# Replacements in a minibinder against TtuA

The starting design is a 66-residue minibinder that lays two helices against its target, the HTH-type transcriptional regulator TtuA from Hyphomicrobiales. Every structure here, and every gain, loss or lack of effect, is estimated by computation rather than measured.

Target sequence: MSTFRRNIPSLSALVTLESAARHLSFTEAARELNVTQPAVSRQIRDLEKSLGFPLFVRRHRALDLTPKGRQMATTLTQSIEHIVSTWQDIQGNTTPTQLHVSAYVAFSNLWLAPRLPLFRVENPELSVFVDTQDHDPDLRRTDFDLALRFGAGQWPDGKATFLFRDEIVPVCSPAYLEDLPRLTQADDLKRHRIIDYSRGGRAWQGWDDWTQFSFGSVAEVRVDTYYSYYMDAVTAAVEGQGVVLGWKAIIEKYLASGALVPISEAVMTSASAHYIVTPRGRRDTEVVTRFSAWIMEACSRYQVDR

Starting binder: MSYKDMSPENKQKLEDLLERIYADFERAYRQMKAEDGDDEDAAATDRFYRFMMALLAALRRALMNS

Computed backbone of the complex, before any changes:
Amino acid sequence: MSTFRRNIPSLSALVTLESAARHLSFTEAARELNVTQPAVSRQIRDLEKSLGFPLFVRRHRALDLTPKGRQMATTLTQSIEHIVSTWQDIQGNTTPTQLHVSAYVAFSNLWLAPRLPLFRVENPELSVFVDTQDHDPDLRRTDFDLALRFGAGQWPDGKATFLFRDEIVPVCSPAYLEDLPRLTQADDLKRHRIIDYSRGGRAWQGWDDWTQFSFGSVAEVRVDTYYSYYMDAVTAAVEGQGVVLGWKAIIEKYLASGALVPISEAVMTSASAHYIVTPRGRRDTEVVTRFSAWIMEACSRYQVDR
Amino acid sequence: MSYKDMSPENKQKLEDLLERIYADFERAYRQMKAEDGDDEDAAATDRFYRFMMALLAALRRALMNS
């Protein structure tokens, strides 16, 4: 028998790892799994020995995950959820208990999170998992039930349902703005600290697009601060660090509160749009259909004026 | 219940499950590999990958029950 086969962990040890990681507590994992805490501790220790690296570390009277421990635990949670969901489908149970959503960081934090409680009131039995990243994960290779994406509406990995085109306008905090000029001509940009952000491989528009729209030509913009995530760029603007392009739907809560204000009358409609993208080649579950309908209704106010 | 006795629809559901789990493991491997700082980190990431692929193979055998 090969050494490799003797080192394959039991499925029980993996379930124990997932539970302990989710609770960050061997005691709580033991309670959840109806076993003793020493049994949990032993299974984790044996698993770490088999892997050859630690999964947990103690920090200030707390249990925490190592970076590899976190990645492994997250992956196991997703895989166990897939197994449970598939088993329920095979048994004819069509009411999943979990919904996995992929979204961009800023859209998730600023738009979806404030609204998600309304969906949960109508669907209290669901656990909604929102994974955020500023790239488009391949839906054929992931456990997402749907993704909220921005683009032209065509993705090989999914079927896209249109939501709305966004609007883009330069914004800043009122405290930053004070006596500074609004943006009515290209030279006004020289009077401002300009915040920019990474557009990755996405179809997002930037300062070159907005200056072309507003001034009739692409202005060279001297960027004072650059962030790899739009969420960080928005936060910097809220803190008074300068002017950022505001995607009005995404930053709606800051516009409503007055934490950010437009500094131009030139509002550009986005060339691309926001979409719901469901995995190609899979049927939508009842939960996916309900969530999609809820998102579409929440977005209906962004439609062209009727 | 064995794999051979399942309906074509249920057989497809199990194949889709295995493909989704495979995709999860591949994503985790790429993310860990991107975060590796030295040769020992890279070796640990490779042990993780081999371990998870062995688990997937064991899961496939258990589901096929053949």
């Amino acid at each position: 028998m090969s050494t490799f086969r003797r080192n394959i962990p039991s499925l029980s040890a993996l379930v124990t790892l997932e539970s302990a990681a989710r609770h960050l507590s061997f005691t709580e994992a033991a309670r959840e799994l109806n076993v003793t805490q020493p049994a949990v501790s032993r299974q984790i220790r044996d698993l770490e020995k088999s892997l050859g690296f630690p999964l947990f570390v103690r920090r200030h009277r707390a249990l925490d995950l190592t970076p590899k421990g976190r990645q492994m635990a997250t992956t196991l949670t997703q895989s166990i959820e897939h197994i449970v969901s598939t088993w329920q489908d095979i048994q004819g149970n069509t009411t999943p208990t979990q919904l996995h959503v992929s979204a961009y960081v800023a859209f998730s934090n600023l738009w979806l999170a404030p609204r998600l409680p309304l969906f949960r009131v109508e669907n209290p039995e669901l656990s909604v998992f929102v994974d955020t990243q500023d790239h488009d994960p391949d839906l054929r290779r992931t456990d997402f039930d749907l993704a909220l994406r921005f683009g032209a509406g065509q993705w090989p990995d999914g079927k896209a349902t249109f939501l709305f085109r966004d609007e883009i306008v330069p914004v800043c905090s009122p405290a930053y703005l004070e006596d500074l000029p609004r943006l009515t001509q290209a030279d006004d940009l020289k009077r401002h600290r300009i915040i920019d952000y990474s557009r990755g491989g996405r179809a997002w528009q930037g300062w070159d697009d907005w200056t072309q729209f507003s001034f009739g030509s692409v202005a060279e913009v001297r960027v004072d601060t650059y962030y790899s995530y739009y969420m960080d760029a928005v936060t910097a603007a809220v803190e008074g660090q300068g002017v950022v392009l505001g995607w009005k739907a995404i930053i709606e809560k800051y516009l409503a509160s007055g934490a950010l204000v437009p500094i131009s009358e030139a509002v550009m409609t986005s060339a691309s749009a926001h979409y719901i993208v469901t995995p190609r080649g899979r049927r939508d579950t009842e939960v996916v259909t309900r969530f999609s309908a809820w998102i579409m209704e929440a977005c209906s106010r962004y439609q062209v004026d009727r | 219940m064995s794999y051979k006795d399942m309906s074509p629809e249920n057989k497809q559901k199990l194949e889709d499950l295995l493909e989704r789990i495979y995709a999860d493991f591949e994503r985790a491997y790429r993310q860990m590999k991107a975060e590796d700082g030295d040769d020992e980190d890279a070796a640990a990431t490779d042990r993780f990958y081999r371990f998870m692929m062995a688990l997937l193979a064991a899961l496939r055998r258990a589901l096929m029950n053949s």

The binder's first helix follows a target helix, setting Leu14, Leu17, Ile21 and Phe25 along a stretch from TtuA's Thr75 to Ile90. Its second helix presents Phe48, Phe51 and Leu55 to a hydrophobic patch that includes the target's Leu14, Leu51 and Met72. Between the helices, binder Asp36 forms a salt bridge with target Lys68.

Each mutant is made from, and compared with, the best design so far, called the incumbent.

## p.Ala44Gln

What happens when Ala44, in the binder's second helix, becomes glutamine?

Result: Predicted binding is improved. Both side chains rest against target Phe53 and Lys68, so the longer glutamine may simply cover them more fully. Elsewhere, binder Lys13 gains contact with target Ile90. This mutant becomes the incumbent.

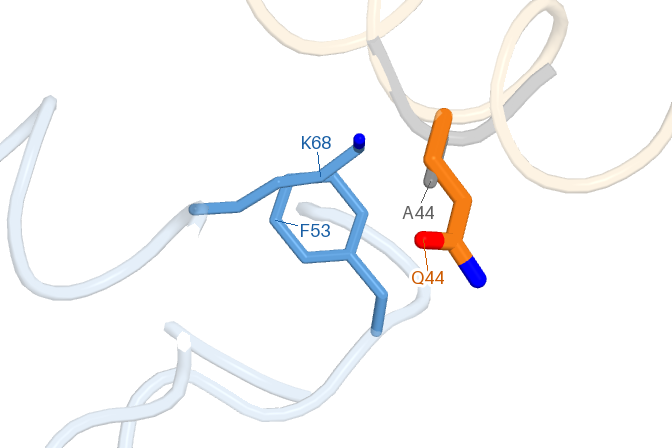
The p.Ala44Gln site beside target Phe53 and Lys68, with the old side chain gray, the new one orange and target residues blue. The close-ups each come from a single predicted structure, whose polar contacts are dashed; the text follows the consensus of the predictions, so the two can differ.

## p.Asp24Arg

How does reversing the charge at position 24, in the first helix, affect the complex?

Result: Predicted binding is essentially unchanged. Aspartate hydrogen-bonds to target His82. Arginine keeps that bond, adds one to Ser79, lies against Thr75 and Gln78, and forms a salt bridge with Asp143. Binder Arg20 and Arg27 also find acidic partners, while Ala28 loses target Thr75. The richer network brings no clear gain, and the incumbent stands.

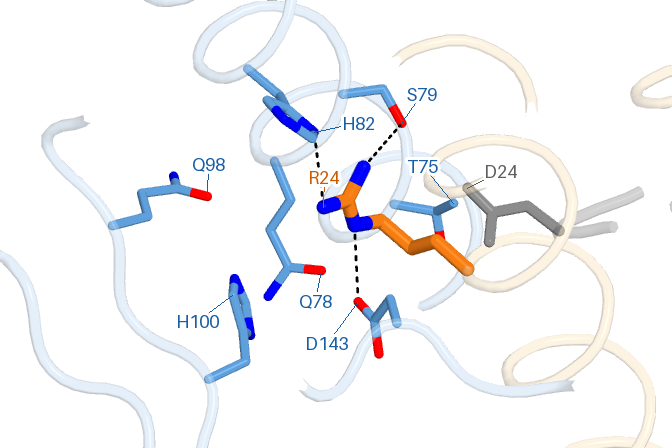
The p.Asp24Arg site with target Thr75, Gln78, Ser79, His82 and Asp143.

## p.Asp24Ser and p.Phe51Glu

What follows from serine at position 24 together with glutamate at 51, in the second helix?

Result: The pair is predicted to destabilize the complex severely and is discarded. No reliable binding arrangement emerges. In the incumbent, Asp24 bonds to target His82, and Phe51 nestles among target Pro9, Leu47, Leu51 and Met72. Burying a charge there is plausibly costly, but this mutant cannot separate the two replacements.

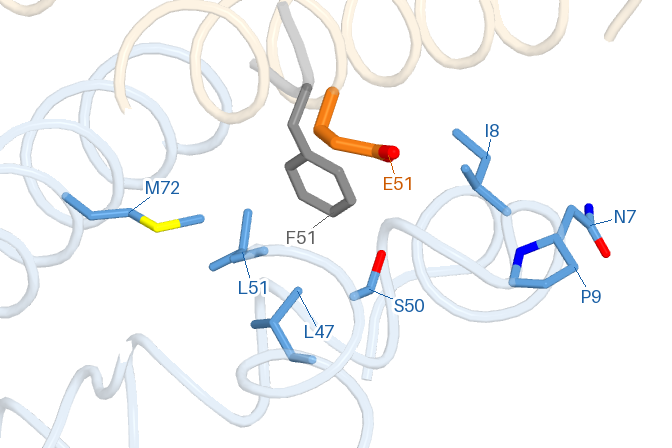
The p.Phe51Glu site with target Pro9, Leu47, Leu51 and Met72.

## p.Leu55Phe

What does an aromatic ring do in place of Leu55, further along the second helix?

Result: This replacement is expected to enhance affinity. Leucine touches target Leu14, whereas phenylalanine reaches Leu11 as well, probably covering more of the nonpolar surface. Phe55 joins Gln44 in the incumbent.

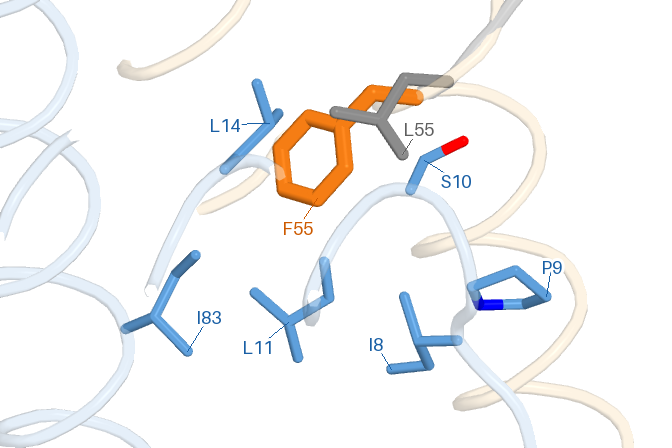
The p.Leu55Phe site with target Leu11 and Leu14.

## p.Lys13His

How does histidine compare with Lys13 in the first helix?

Result: The mutant is a far poorer predicted binder. The incumbent's lysine forms a salt bridge with target Asp89. Histidine touches Asp89, Ile90 and Arg283 but makes no such bridge. Being shorter and mostly uncharged, it likely forfeits an important attraction. Lys13 stays.

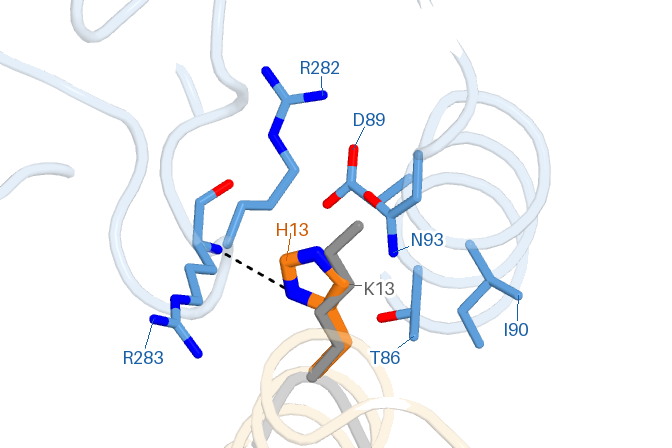
The p.Lys13His site with target Asp89, Ile90 and Arg283, the old binder overlaid on the new pose.

## p.Phe48His

What if one ring replaces another, with histidine at position 48 in the second helix?

Result: Predicted binding is sharply reduced. Phenylalanine lies against target Met72, while the mutant cannot be placed on the target with confidence. A smaller, more polar ring presumably suits this greasy surface poorly. The incumbent keeps Phe48.

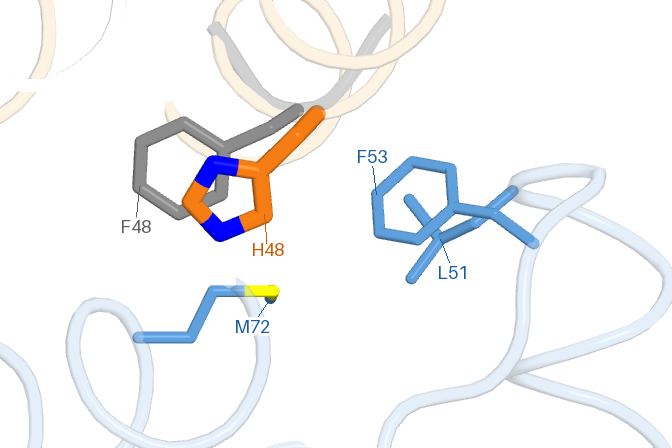
The p.Phe48His site with target Leu51, Phe53 and Met72, the mutant overlaid on the earlier design's pose.

## p.Arg47Gln

What is the effect of glutamine in place of the second helix's Arg47?

Result: Expected affinity stays about level. Arginine donates a hydrogen bond to the backbone of target Leu51, and glutamine instead leans on Leu51 and Phe53. The new packing may offset the lost bond. Arg47 is retained.

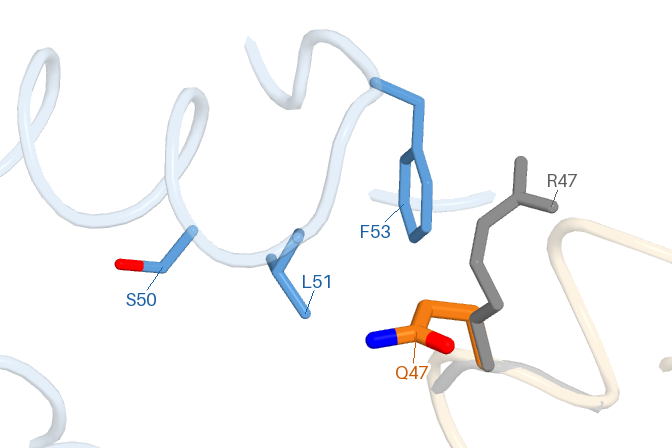
The p.Arg47Gln site with target Leu51 and Phe53, the old binder overlaid on the new pose.

## p.Phe51Met

How does flexible methionine fare at position 51?

Result: It is predicted neither to strengthen nor to weaken binding appreciably. In this comparison phenylalanine contacts target Leu47 and Leu51, and methionine contacts Pro9, Leu51 and Met72. The patch seems to accept different nonpolar shapes. The incumbent is unchanged.

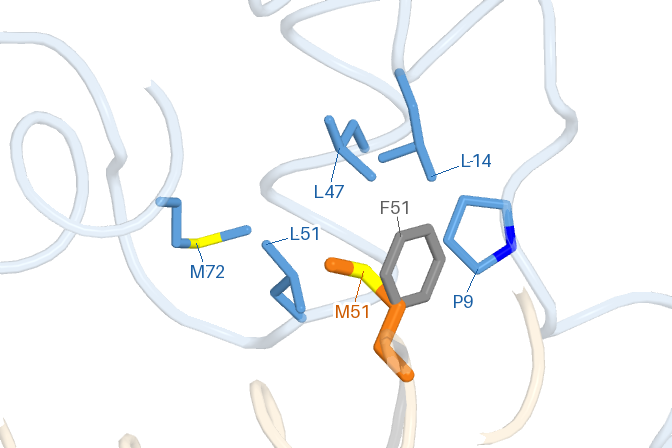
The p.Phe51Met site with target Pro9, Leu47, Leu51 and Met72, the old binder overlaid on the new pose.

## p.Phe48Trp

What happens with tryptophan at position 48?

Result: The replacement is predicted to stabilize the complex. Tryptophan keeps phenylalanine's contact with target Met72 and extends to Phe53 and Gln71, while binder Met52 gains target Thr75. Taken with the histidine mutant, this suggests that the site rewards a broad, largely nonpolar ring. Trp48 enters the incumbent.

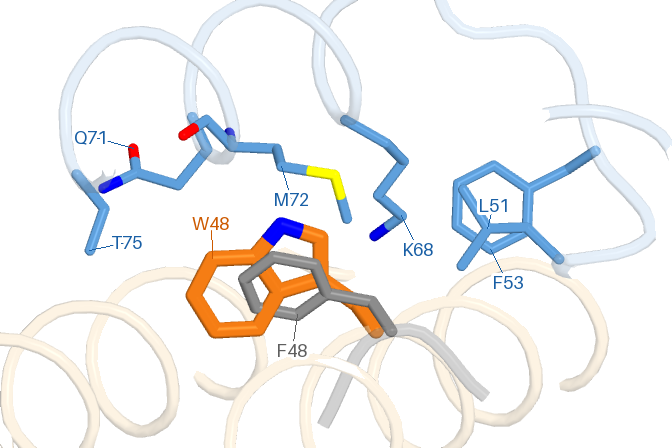
The p.Phe48Trp site with target Phe53, Gln71, Met72 and Thr75.

## p.Phe51Glu and p.Met52Leu

How do glutamate at 51 and leucine at the adjacent 52 behave together?

Result: They are predicted to weaken binding and are not kept. Phe51 contacts target Pro9, Leu14, Leu47, Leu51 and Met72, but glutamate only grazes Leu14 and Leu51. Met52 covers target Met72, Thr75 and Leu76, but leucine merely brushes Leu76. The binder shifts, picking up contacts elsewhere while Trp48 loses target Phe53. Both mutants containing Glu51 fare badly, which suggests that charge is unwelcome here, though neither isolates it.

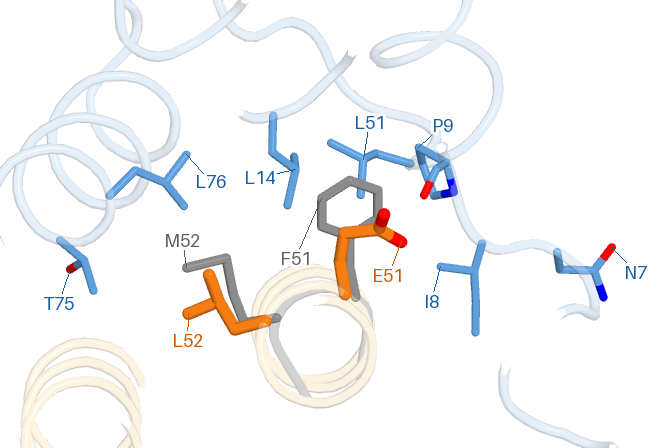
The p.Phe51Glu and p.Met52Leu sites with target Pro9, Leu14, Leu51, Thr75 and Leu76, the old binder overlaid on the new pose.

## p.Asp24Arg and p.Phe51Ile

What does arginine at 24 do when accompanied by isoleucine at 51?

Result: This mutant is a better predicted binder. Arg24 again expands aspartate's bond with target His82 into a network involving Ser79 and Asp143. Binder Arg20 engages Asp143's backbone and pairs with Asp145, though it also approaches the target's like-charged Arg282. Isoleucine keeps phenylalanine's contacts with target Pro9, Leu14 and Leu51, giving up Leu47 and Met72.

Arg24 alone made no clear difference in an earlier incumbent, and Ile51 is untested alone, so neither can claim the gain. Both are carried forward.

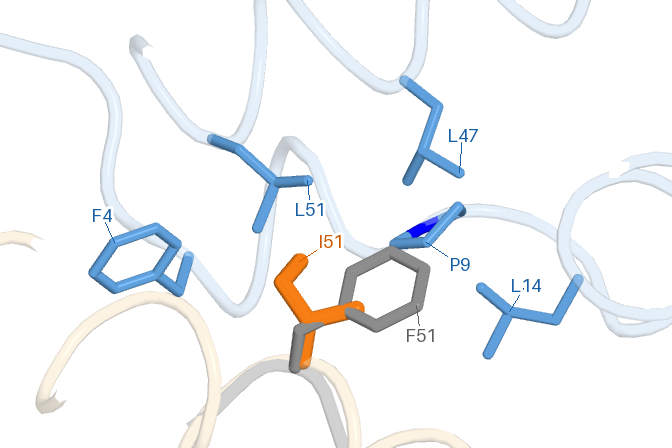
The p.Phe51Ile site with target Pro9, Leu14, Leu47 and Leu51, the old binder overlaid on the new pose.

## p.Arg61Glu

What comes of reversing the charge at position 61, late in the second helix?

Result: Predicted binding is about the same. Neither side chain holds a steady contact with TtuA, and binder Ala54's loss of target Ile8 has no evident cost. The incumbent stands.

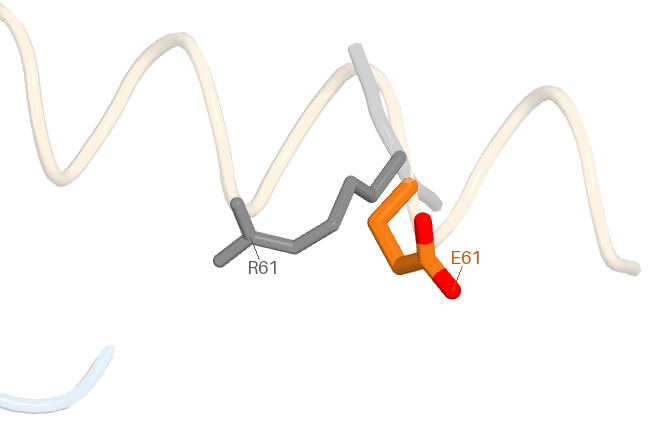
The p.Arg61Glu site, with no target residue close enough to draw.

## p.Ser2Lys

How does lysine in place of Ser2, in the binder's opening loop, affect binding?

Result: Expected affinity hardly moves. Neither residue consistently touches the target, so the added charge apparently has no partner. Ser2 stays.

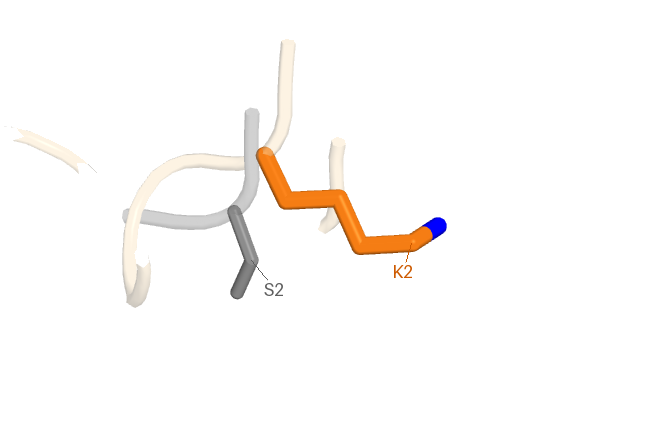
The p.Ser2Lys site, with no target residue nearby.

## p.Glu35Gln and p.Arg61Glu

What if Glu35, in the first helix, becomes glutamine while position 61 becomes glutamate?

Result: The pair leaves the complex's predicted stability much as it was. Neither position engages TtuA steadily, before or after. Binder Ile51 loses target Pro9 and Ala54 loses Ile8, without clear consequence. Neither replacement is adopted.

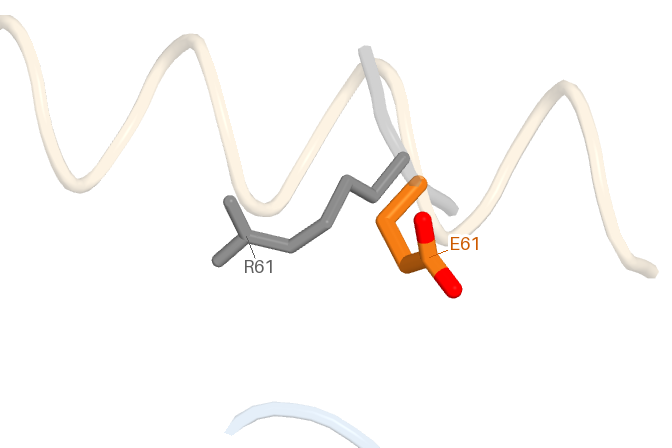
The p.Arg61Glu site in the double mutant, with no target residue in range.

## p.Asp38Ser

What does serine do in place of Asp38, in the loop between the helices?

Result: Predicted binding is effectively unchanged. Neither residue has a lasting target contact. Binder Lys13, Ile51 and Ala54 lose their respective contacts with target Ile90, Pro9 and Ile8, again at no apparent cost. The incumbent remains.

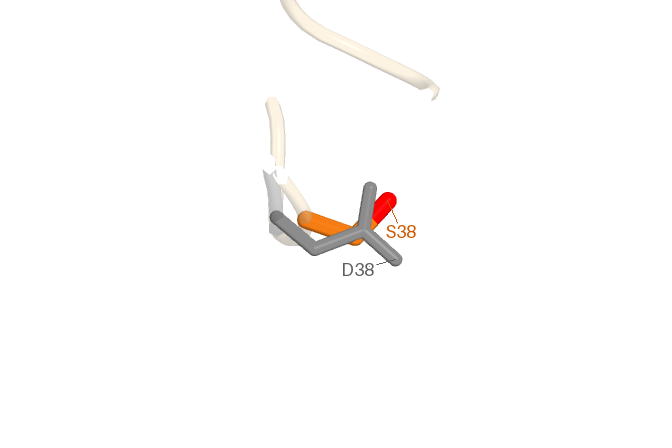
The p.Asp38Ser site, with no target residue near enough to show.

## What the predictions favor

The best design carries p.Asp24Arg, p.Ala44Gln, p.Phe48Trp, p.Phe51Ile and p.Leu55Phe. It is a far better predicted binder than the start, and its interface is modelled with confidence.

Final binder: MSYKDMSPENKQKLEDLLERIYARFERAYRQMKAEDGDDEDAAQTDRWYRIMMAFLAALRRALMNS

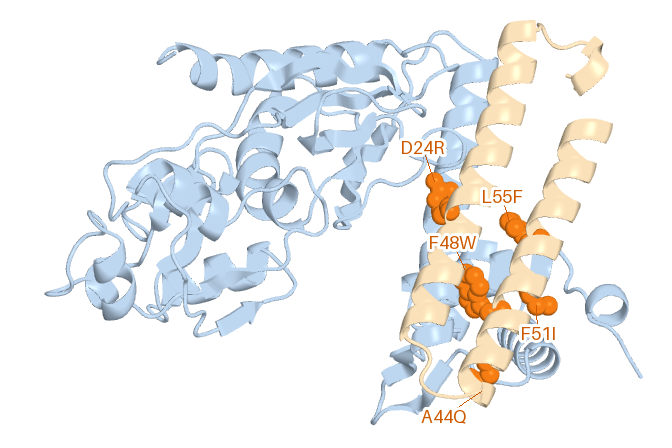
The final complex, with the target pale blue, the binder pale orange and side chains that differ from the start as orange spheres.

The predictions favor a well-filled hydrophobic face on the binder's second helix. Position 48 does best with tryptophan, which in the final model spans target Phe53, Gln71 and Met72 and hydrogen-bonds to Lys68's backbone. Position 55 prefers phenylalanine to leucine against target Leu11 and Leu14, and position 51 accepts phenylalanine, methionine or, alongside Arg24, isoleucine. At the edge, glutamine suits position 44 better than alanine.

On the first helix, binder Leu14, Leu17, Ile21 and Phe25 supply nonpolar packing, although no mutant tests them. The models favor lysine at 13, opposite target Asp89. Arginines at 20, 24 and 27 meet the acidic region around target Asp143, though that network alone brings no clear predicted gain.

Changing charges at binder positions 2, 35, 38 and 61, which lack steady target contacts, offers little. The predictions argue against histidine at 13 or 48 and, less certainly, against glutamate at 51, where TtuA presents a nonpolar surface.